# Designing a minibinder against HutX

This site asks a binder to cover exposed hydrophobic side chains while accommodating the charged residues around them, many of them lysines and arginines. The target is HutX, a cytosolic heme utilization carrier protein from Fusobacteriaceae, and the binder has 92 residues. Every structure and every effect on binding described here comes from prediction, and none from experiment.

Target sequence: MKNKINEILVNDEKASLNKIAKELDISMIEVLREAPTVKKYDIEKIDDLFDILRGWEKVFLLVITPSFVLEIQDKFPKGFYAHGFLNFHDKNSTIGGHLSVGKIKEIFLVKDIMFGRESYSIKFFGEDEKEIFAVYVPRNEKKELIEECLESFKSL

Starting binder: SEKEKKLLRNMAVDLLTVLINALKVRPNDKEAQDQLKRLIRILEESGIFSEKEIEEMIKEADEDKKLFHIPGAGPEDFLEDIEKKVEKIKSQ

The two are predicted to dock like this:
Amino acid sequence: MKNKINEILVNDEKASLNKIAKELDISMIEVLREAPTVKKYDIEKIDDLFDILRGWEKVFLLVITPSFVLEIQDKFPKGFYAHGFLNFHDKNSTIGGHLSVGKIKEIFLVKDIMFGRESYSIKFFGEDEKEIFAVYVPRNEKKELIEECLESFKSL
Amino acid sequence: SEKEKKLLRNMAVDLLTVLINALKVRPNDKEAQDQLKRLIRILEESGIFSEKEIEEMIKEADEDKKLFHIPGAGPEDFLEDIEKKVEKIKSQ
């Protein structure tokens, strides 16, 4: 599988991951596991990852369900563990909620290109091999990737 | 260049996929209809792709059932990017 993905990228270095998944007729998680533009992040370090995200000016957060994709741009919130959840509550962010961290099984650091635009994201997958939510490197008002966030992403 | 033409092709197919699938759901969406007509006109008038190549791109987009998403941007932004890329290639 990795060799087939590499062949597509040799012939089209700007192919999106979605295009690769379509051409090979495989799931997105299968592409993410093998694509050279994707790194795995150690799930045991998820709290360290969230602390790094709290250092960003803001995040672009996508919460993904089968019928609804919620997009929020704001500061990544502080949280505390209680009752089996990471409970997000922070006066400096409109983002709040309750995350079952134990249901996150794989974390990917993803470089992608869609619509001719580079995107850099952290994608969180559950045991059903479906994407639960993603955090994107945000853009400024000029639609440019925010440099400090991008450099922080690249250091992961 | 061939790399720039391939990138433009990918950009165009991504947007064709969004617009064609939007019109399958809501055939009378006038904004999507206008955006699709504008995209096809841009590609045809560019001189970068043959008529057959444009037909192949449309067929590829029509056969795609996956919904695309990119945070913070929509079809008008992608049309503008495509227009800029066409002008860049034509100036080479």

In the starting model, the binder's first helix lies against the target loops carrying D12 and F115. A long binder loop runs from the target helix bearing N18 and K22 across neighboring strands, and the binder's fourth helix presents acids to target R117 and K143. Each mutant is built on the running best and compared with it.

## K to R at position 66

Binder K66, in the long loop, rests against target N18. With arginine here the mutant ranks higher and becomes the running best.

R66 hydrogen bonds to the backbone of target N18 and reaches target K22. Its larger, flat end may cover this helix better than lysine does. Other contacts shift too: binder E60 gains a salt bridge to target K22, while binder D14 loses its hydrogen bond to the target F115 backbone.

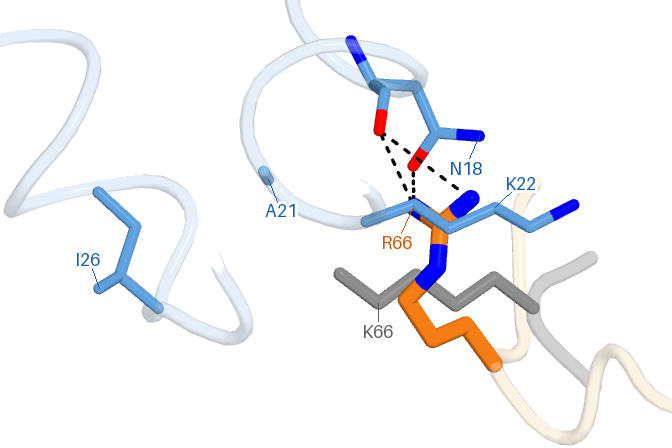
K to R at position 66 near target N18, A21 and K22, with the old side chain gray, the new one orange and target residues blue. Throughout, dashed lines are the polar contacts of just the one model drawn; the text goes by what most predictions agree on, which may be fewer bonds.

## F to Y at position 78

Binder F78, on the fourth helix, leans on target F115. Tyrosine leaves the ranking about level and is not kept. The ring still meets target F115, and the added hydroxyl finds no evident partner.

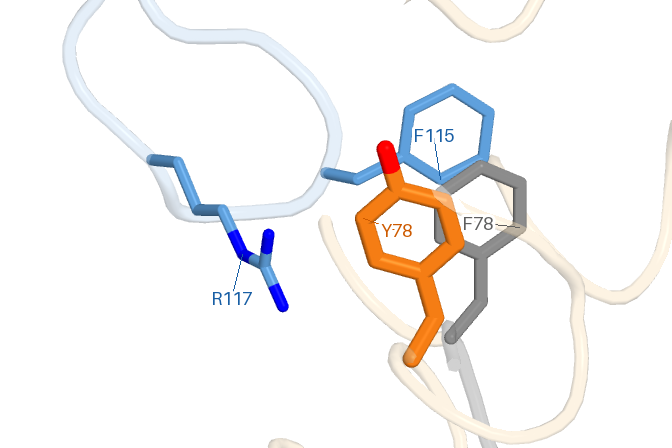
F to Y at position 78, with target F115 and R117.

## N to I at position 10

From the first helix, binder N10 hydrogen bonds to target D12 and K19. The isoleucine mutant is expected to be a weaker binder and is dropped.

The model cannot place this mutant reliably. An amide both donates and accepts hydrogen bonds, which suits a spot between an acid and a base, so isoleucine probably leaves those partners unsatisfied.

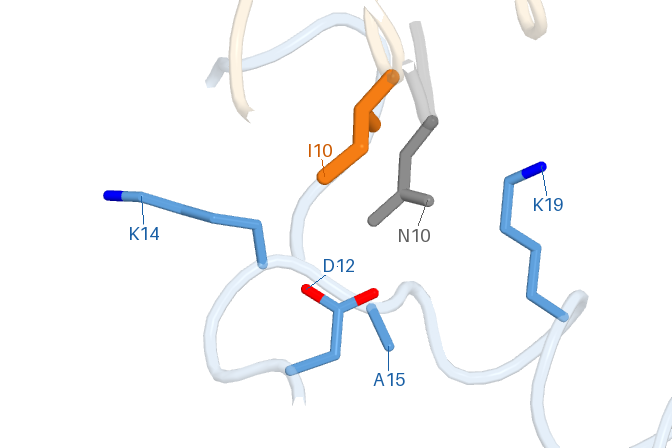
N to I at position 10, with target D12, K14, A15 and K19.

## D to R at position 14

Binder D14, a turn further along, touches target F115. Arginine ranks far lower and is discarded.

The predicted pose is too uncertain to yield contacts. A long, positive side chain plausibly crowds the target loop or is repelled by nearby basic residues.

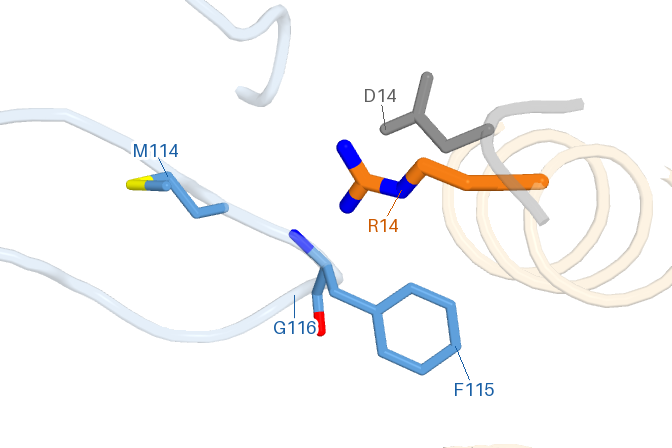
D to R at position 14, with target M114, F115 and G116.

## K to H at position 3 and P to V at position 71

Binder K3, on the first helix, forms a salt bridge with target E13. Binder P71, in the long loop, nestles among target F60, L62, M114 and Y136. Together the mutations make little difference to the ranking, and neither is retained.

H3 only grazes target E13, and V71 keeps just target F60 and Y136. Meanwhile binder D14, V18 and F68 regain contacts around target M114 and F115, which may offset the losses.

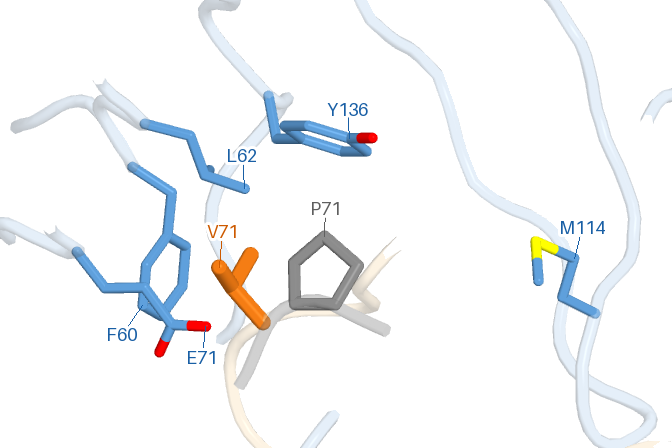
P to V at position 71, with target F60, L62, M114 and Y136.

## R to Y at position 66

Binder R66 bonds to the target N18 backbone and lies along target K22. Tyrosine is computed to be roughly neutral, so arginine stays.

Y66 scarcely reaches target N18, though contacts with target M114 and F115 return elsewhere. Arginine's charge and hydrogen bond appear dispensable when another large, flat group takes its place.

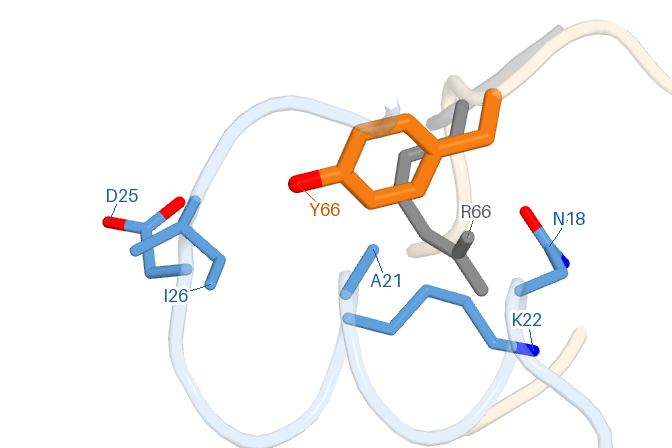
R to Y at position 66, with target N18, A21 and K22.

## A to F at position 73

Binder A73, in the long loop, makes only glancing contact with target R117. Phenylalanine is computed to be favorable, and this mutant takes over as the running best.

F73 lies against target R117, R139 and K143, and the backbone of binder G72 now hydrogen bonds to target K143. An aromatic ring can engage both the aliphatic stems and the positive tips of such residues, so it likely uses surface that alanine leaves bare.

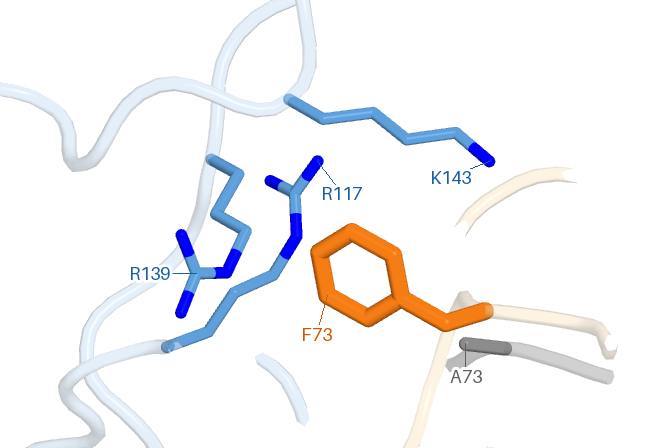
A to F at position 73, with target R117, R139 and K143.

## R to Y at position 66, alongside F73

In this background, binder R66 contacts target N18, A21 and K22 and bonds to the A21 backbone. The tyrosine mutant ranks about the same and is set aside.

Y66 settles against target N18 and M28, apparently trading one patch of surface for another of similar value.

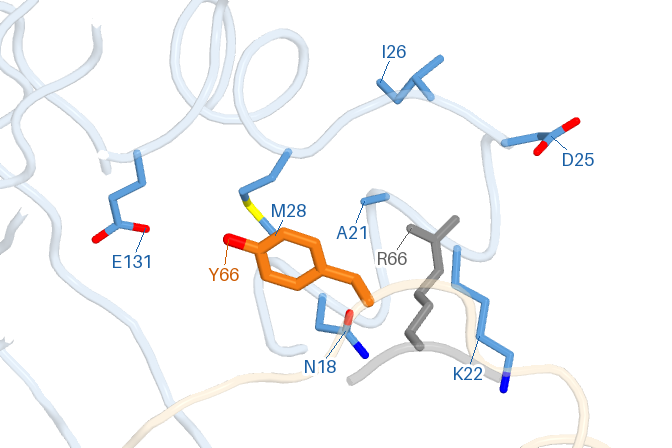
R to Y at position 66, with target N18, A21, K22 and M28.

## L to M at position 15

Binder L15, on the first helix, just brushes target F115. Methionine ranks lower, so leucine remains.

M15 is equally remote from target F115, and the contacts do not explain the drop. Leucine may support the binder's own fold better.

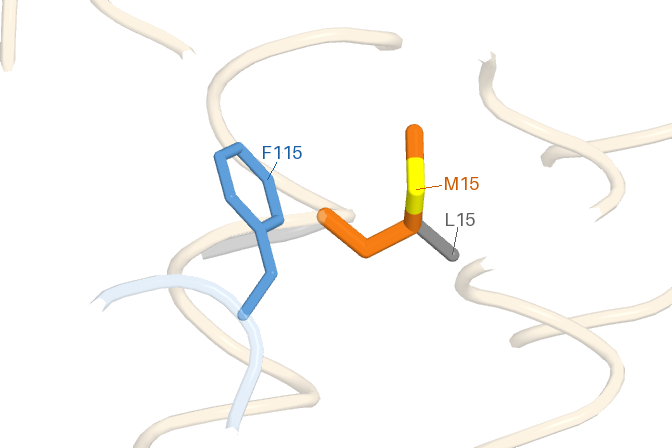
L to M at position 15, with target F115.

## D to W at position 64 and D to Y at position 81

Both binder aspartates form salt bridges, D64 from the long loop to target K22 and D81 from the fourth helix to target R117. The double mutant is expected to be a much weaker binder and is rejected.

W64 rests against target N18 and K22, while Y81 hardly meets target R117 or K143. Both salt bridges are gone, and binder R66 loses target A21. Removing negative charge opposite a basic surface may be costly, but this mutant alone cannot apportion the loss.

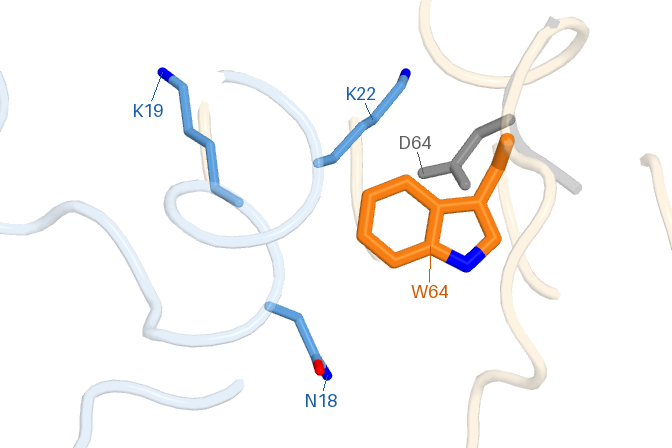
D to W at position 64, with target N18, K19 and K22.

## V to A at position 18 and D to P at position 64

Binder V18, on the first helix, touches target F115, and binder D64 pairs with target K22. This combination is computed to be strongly unfavorable and goes no further.

A18 still reaches target F115, but P64 has no lasting contact with the target. Binder E63 now pairs with target K22, binder K65 brings a like charge close to it, and binder R66 loses target A21 and K22. Proline may reshape the loop, although the smaller side chain at binder position 18 could also contribute.

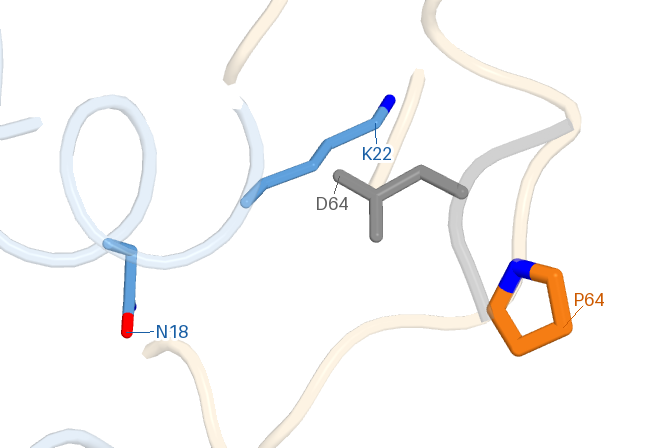
D to P at position 64, with target N18 and K22.

## D to W at position 64

Here binder D64, the salt bridge partner of target K22, is mutated on its own. The ranking holds about steady, and aspartate is retained.

W64 spreads across target N18, K19 and K22, perhaps making up in covered surface what it loses in charge pairing. This suggests that the earlier double mutant suffers from D to Y at position 81, either by itself or in combination with the tryptophan.

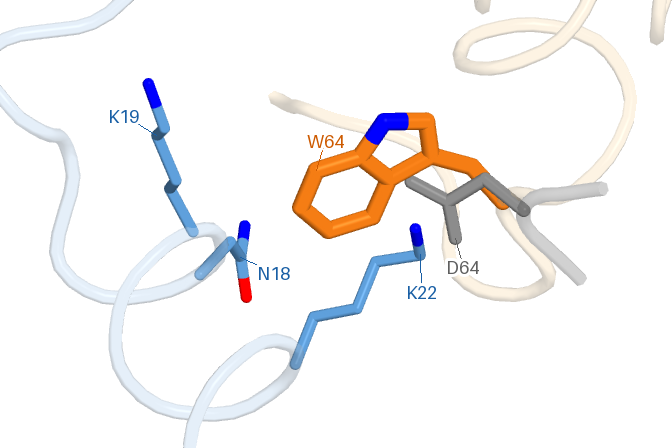
D to W at position 64, with target N18, K19 and K22.

## D to E at position 14 and F to Y at position 68

Binder D14 touches target F115 and hydrogen bonds to its backbone. Binder F68, in the long loop, sits among target N18, M114 and F115. The mutant ranks far higher, and both mutations enter the running best.

E14 keeps aspartate's contacts and adds a hydrogen bond to target S16, probably through its longer reach. Y68 has the same neighbors as phenylalanine. Binder L15 now meets target F115, and the backbone of binder L67 bonds to target N18. The interface seems to seat more closely, but neither mutation is tested alone, so the credit belongs to the pair.

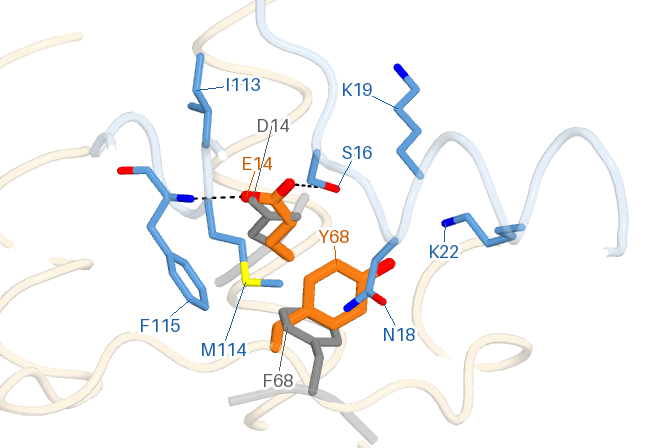
D to E at position 14 and F to Y at position 68, with target S16, N18, M114 and F115.

## L to F at position 67

Binder L67, in the long loop, touches target I64 and bonds through its backbone to target N18. With phenylalanine, predicted binding is essentially unchanged, and leucine stays.

F67 loses target I64 but preserves the backbone bond, which may matter more than the side chain here.

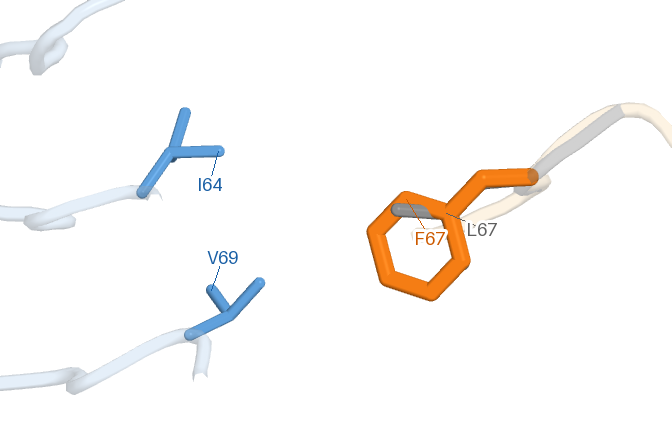
L to F at position 67, with target I64 and V69.

## R to T at position 66

Binder R66 extends along target N18, A21 and K22. Threonine is computed to be unfavorable and is not adopted.

T66 reaches only target N18, and binder E60 loses its salt bridge to target K22. Since tyrosine matches arginine while lysine and threonine fall short, this position seems to prefer a large side chain with a flat end.

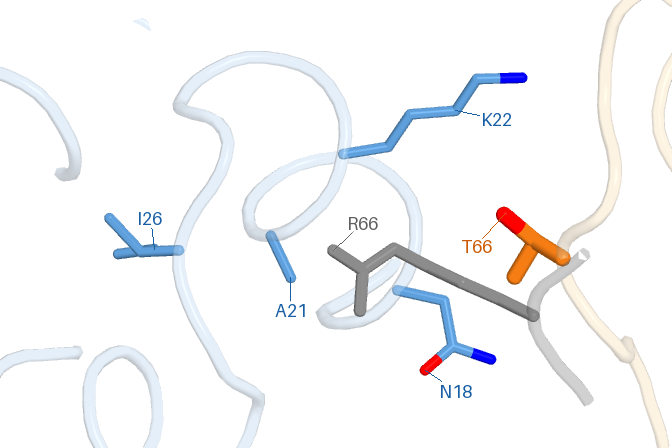
R to T at position 66, with target N18, A21 and K22.

## S to G at position 1

Binder S1, at the amino terminus, has no persistent contact with the target. Glycine ranks about equally and is not carried forward. It too stays clear of the target, which likely explains the indifference.

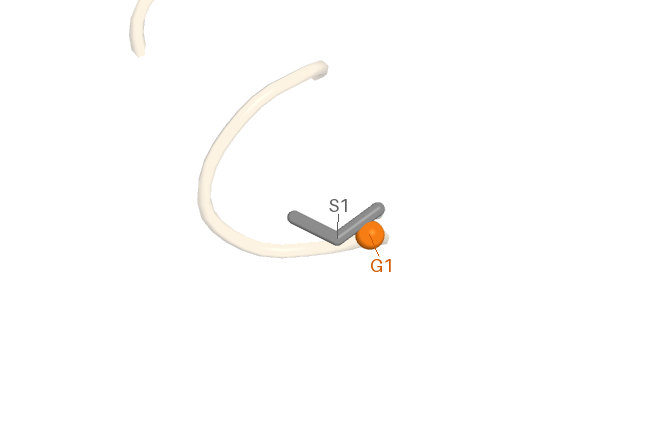
S to G at position 1, with no target residue near enough to draw.

## The resulting design and what HutX asks of a binder

The best design overall combines K to R at position 66, A to F at position 73, D to E at position 14 and F to Y at position 68. It ranks far higher than the start, and its interface is predicted with confidence.

Final binder: SEKEKKLLRNMAVELLTVLINALKVRPNDKEAQDQLKRLIRILEESGIFSEKEIEEMIKEADEDKRLYHIPGFGPEDFLEDIEKKVEKIKSQ

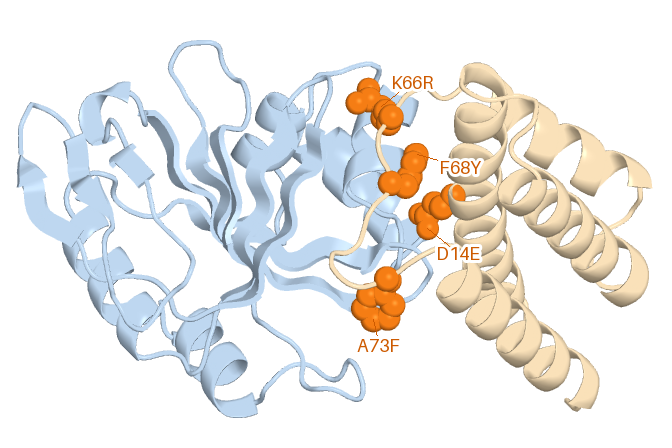
The whole final complex, with the target pale blue, the binder pale orange and the side chains that differ from the start as orange spheres.

The predictions favor enclosing target F115 in hydrophobic and aromatic side chains, supplied by binder M11, L15, V18, Y68, I70 and F78. Beside this core they favor an amide at binder position 10 for target D12 and K19, and glutamate at position 14 for target S16 and the F115 backbone, together with tyrosine at position 68. Binder P71 covers the hydrophobic strand patch of target F60, L62 and Y136.

On the basic rim, the predictions favor an aromatic ring at binder position 73 against target R117, R139 and K143, and arginine or tyrosine at position 66 near target N18. Binder acids complement the rim: D81 with target R117, D77 with target K143, and E60 and D64 with target K22, though tryptophan can stand in for D64.

The predictions disfavor isoleucine at binder position 10, arginine at 14, methionine at 15 and threonine at 66. Tyrosine at 81, proline at 64 and alanine at 18 also call for caution, although each appears only within an unfavorable pair.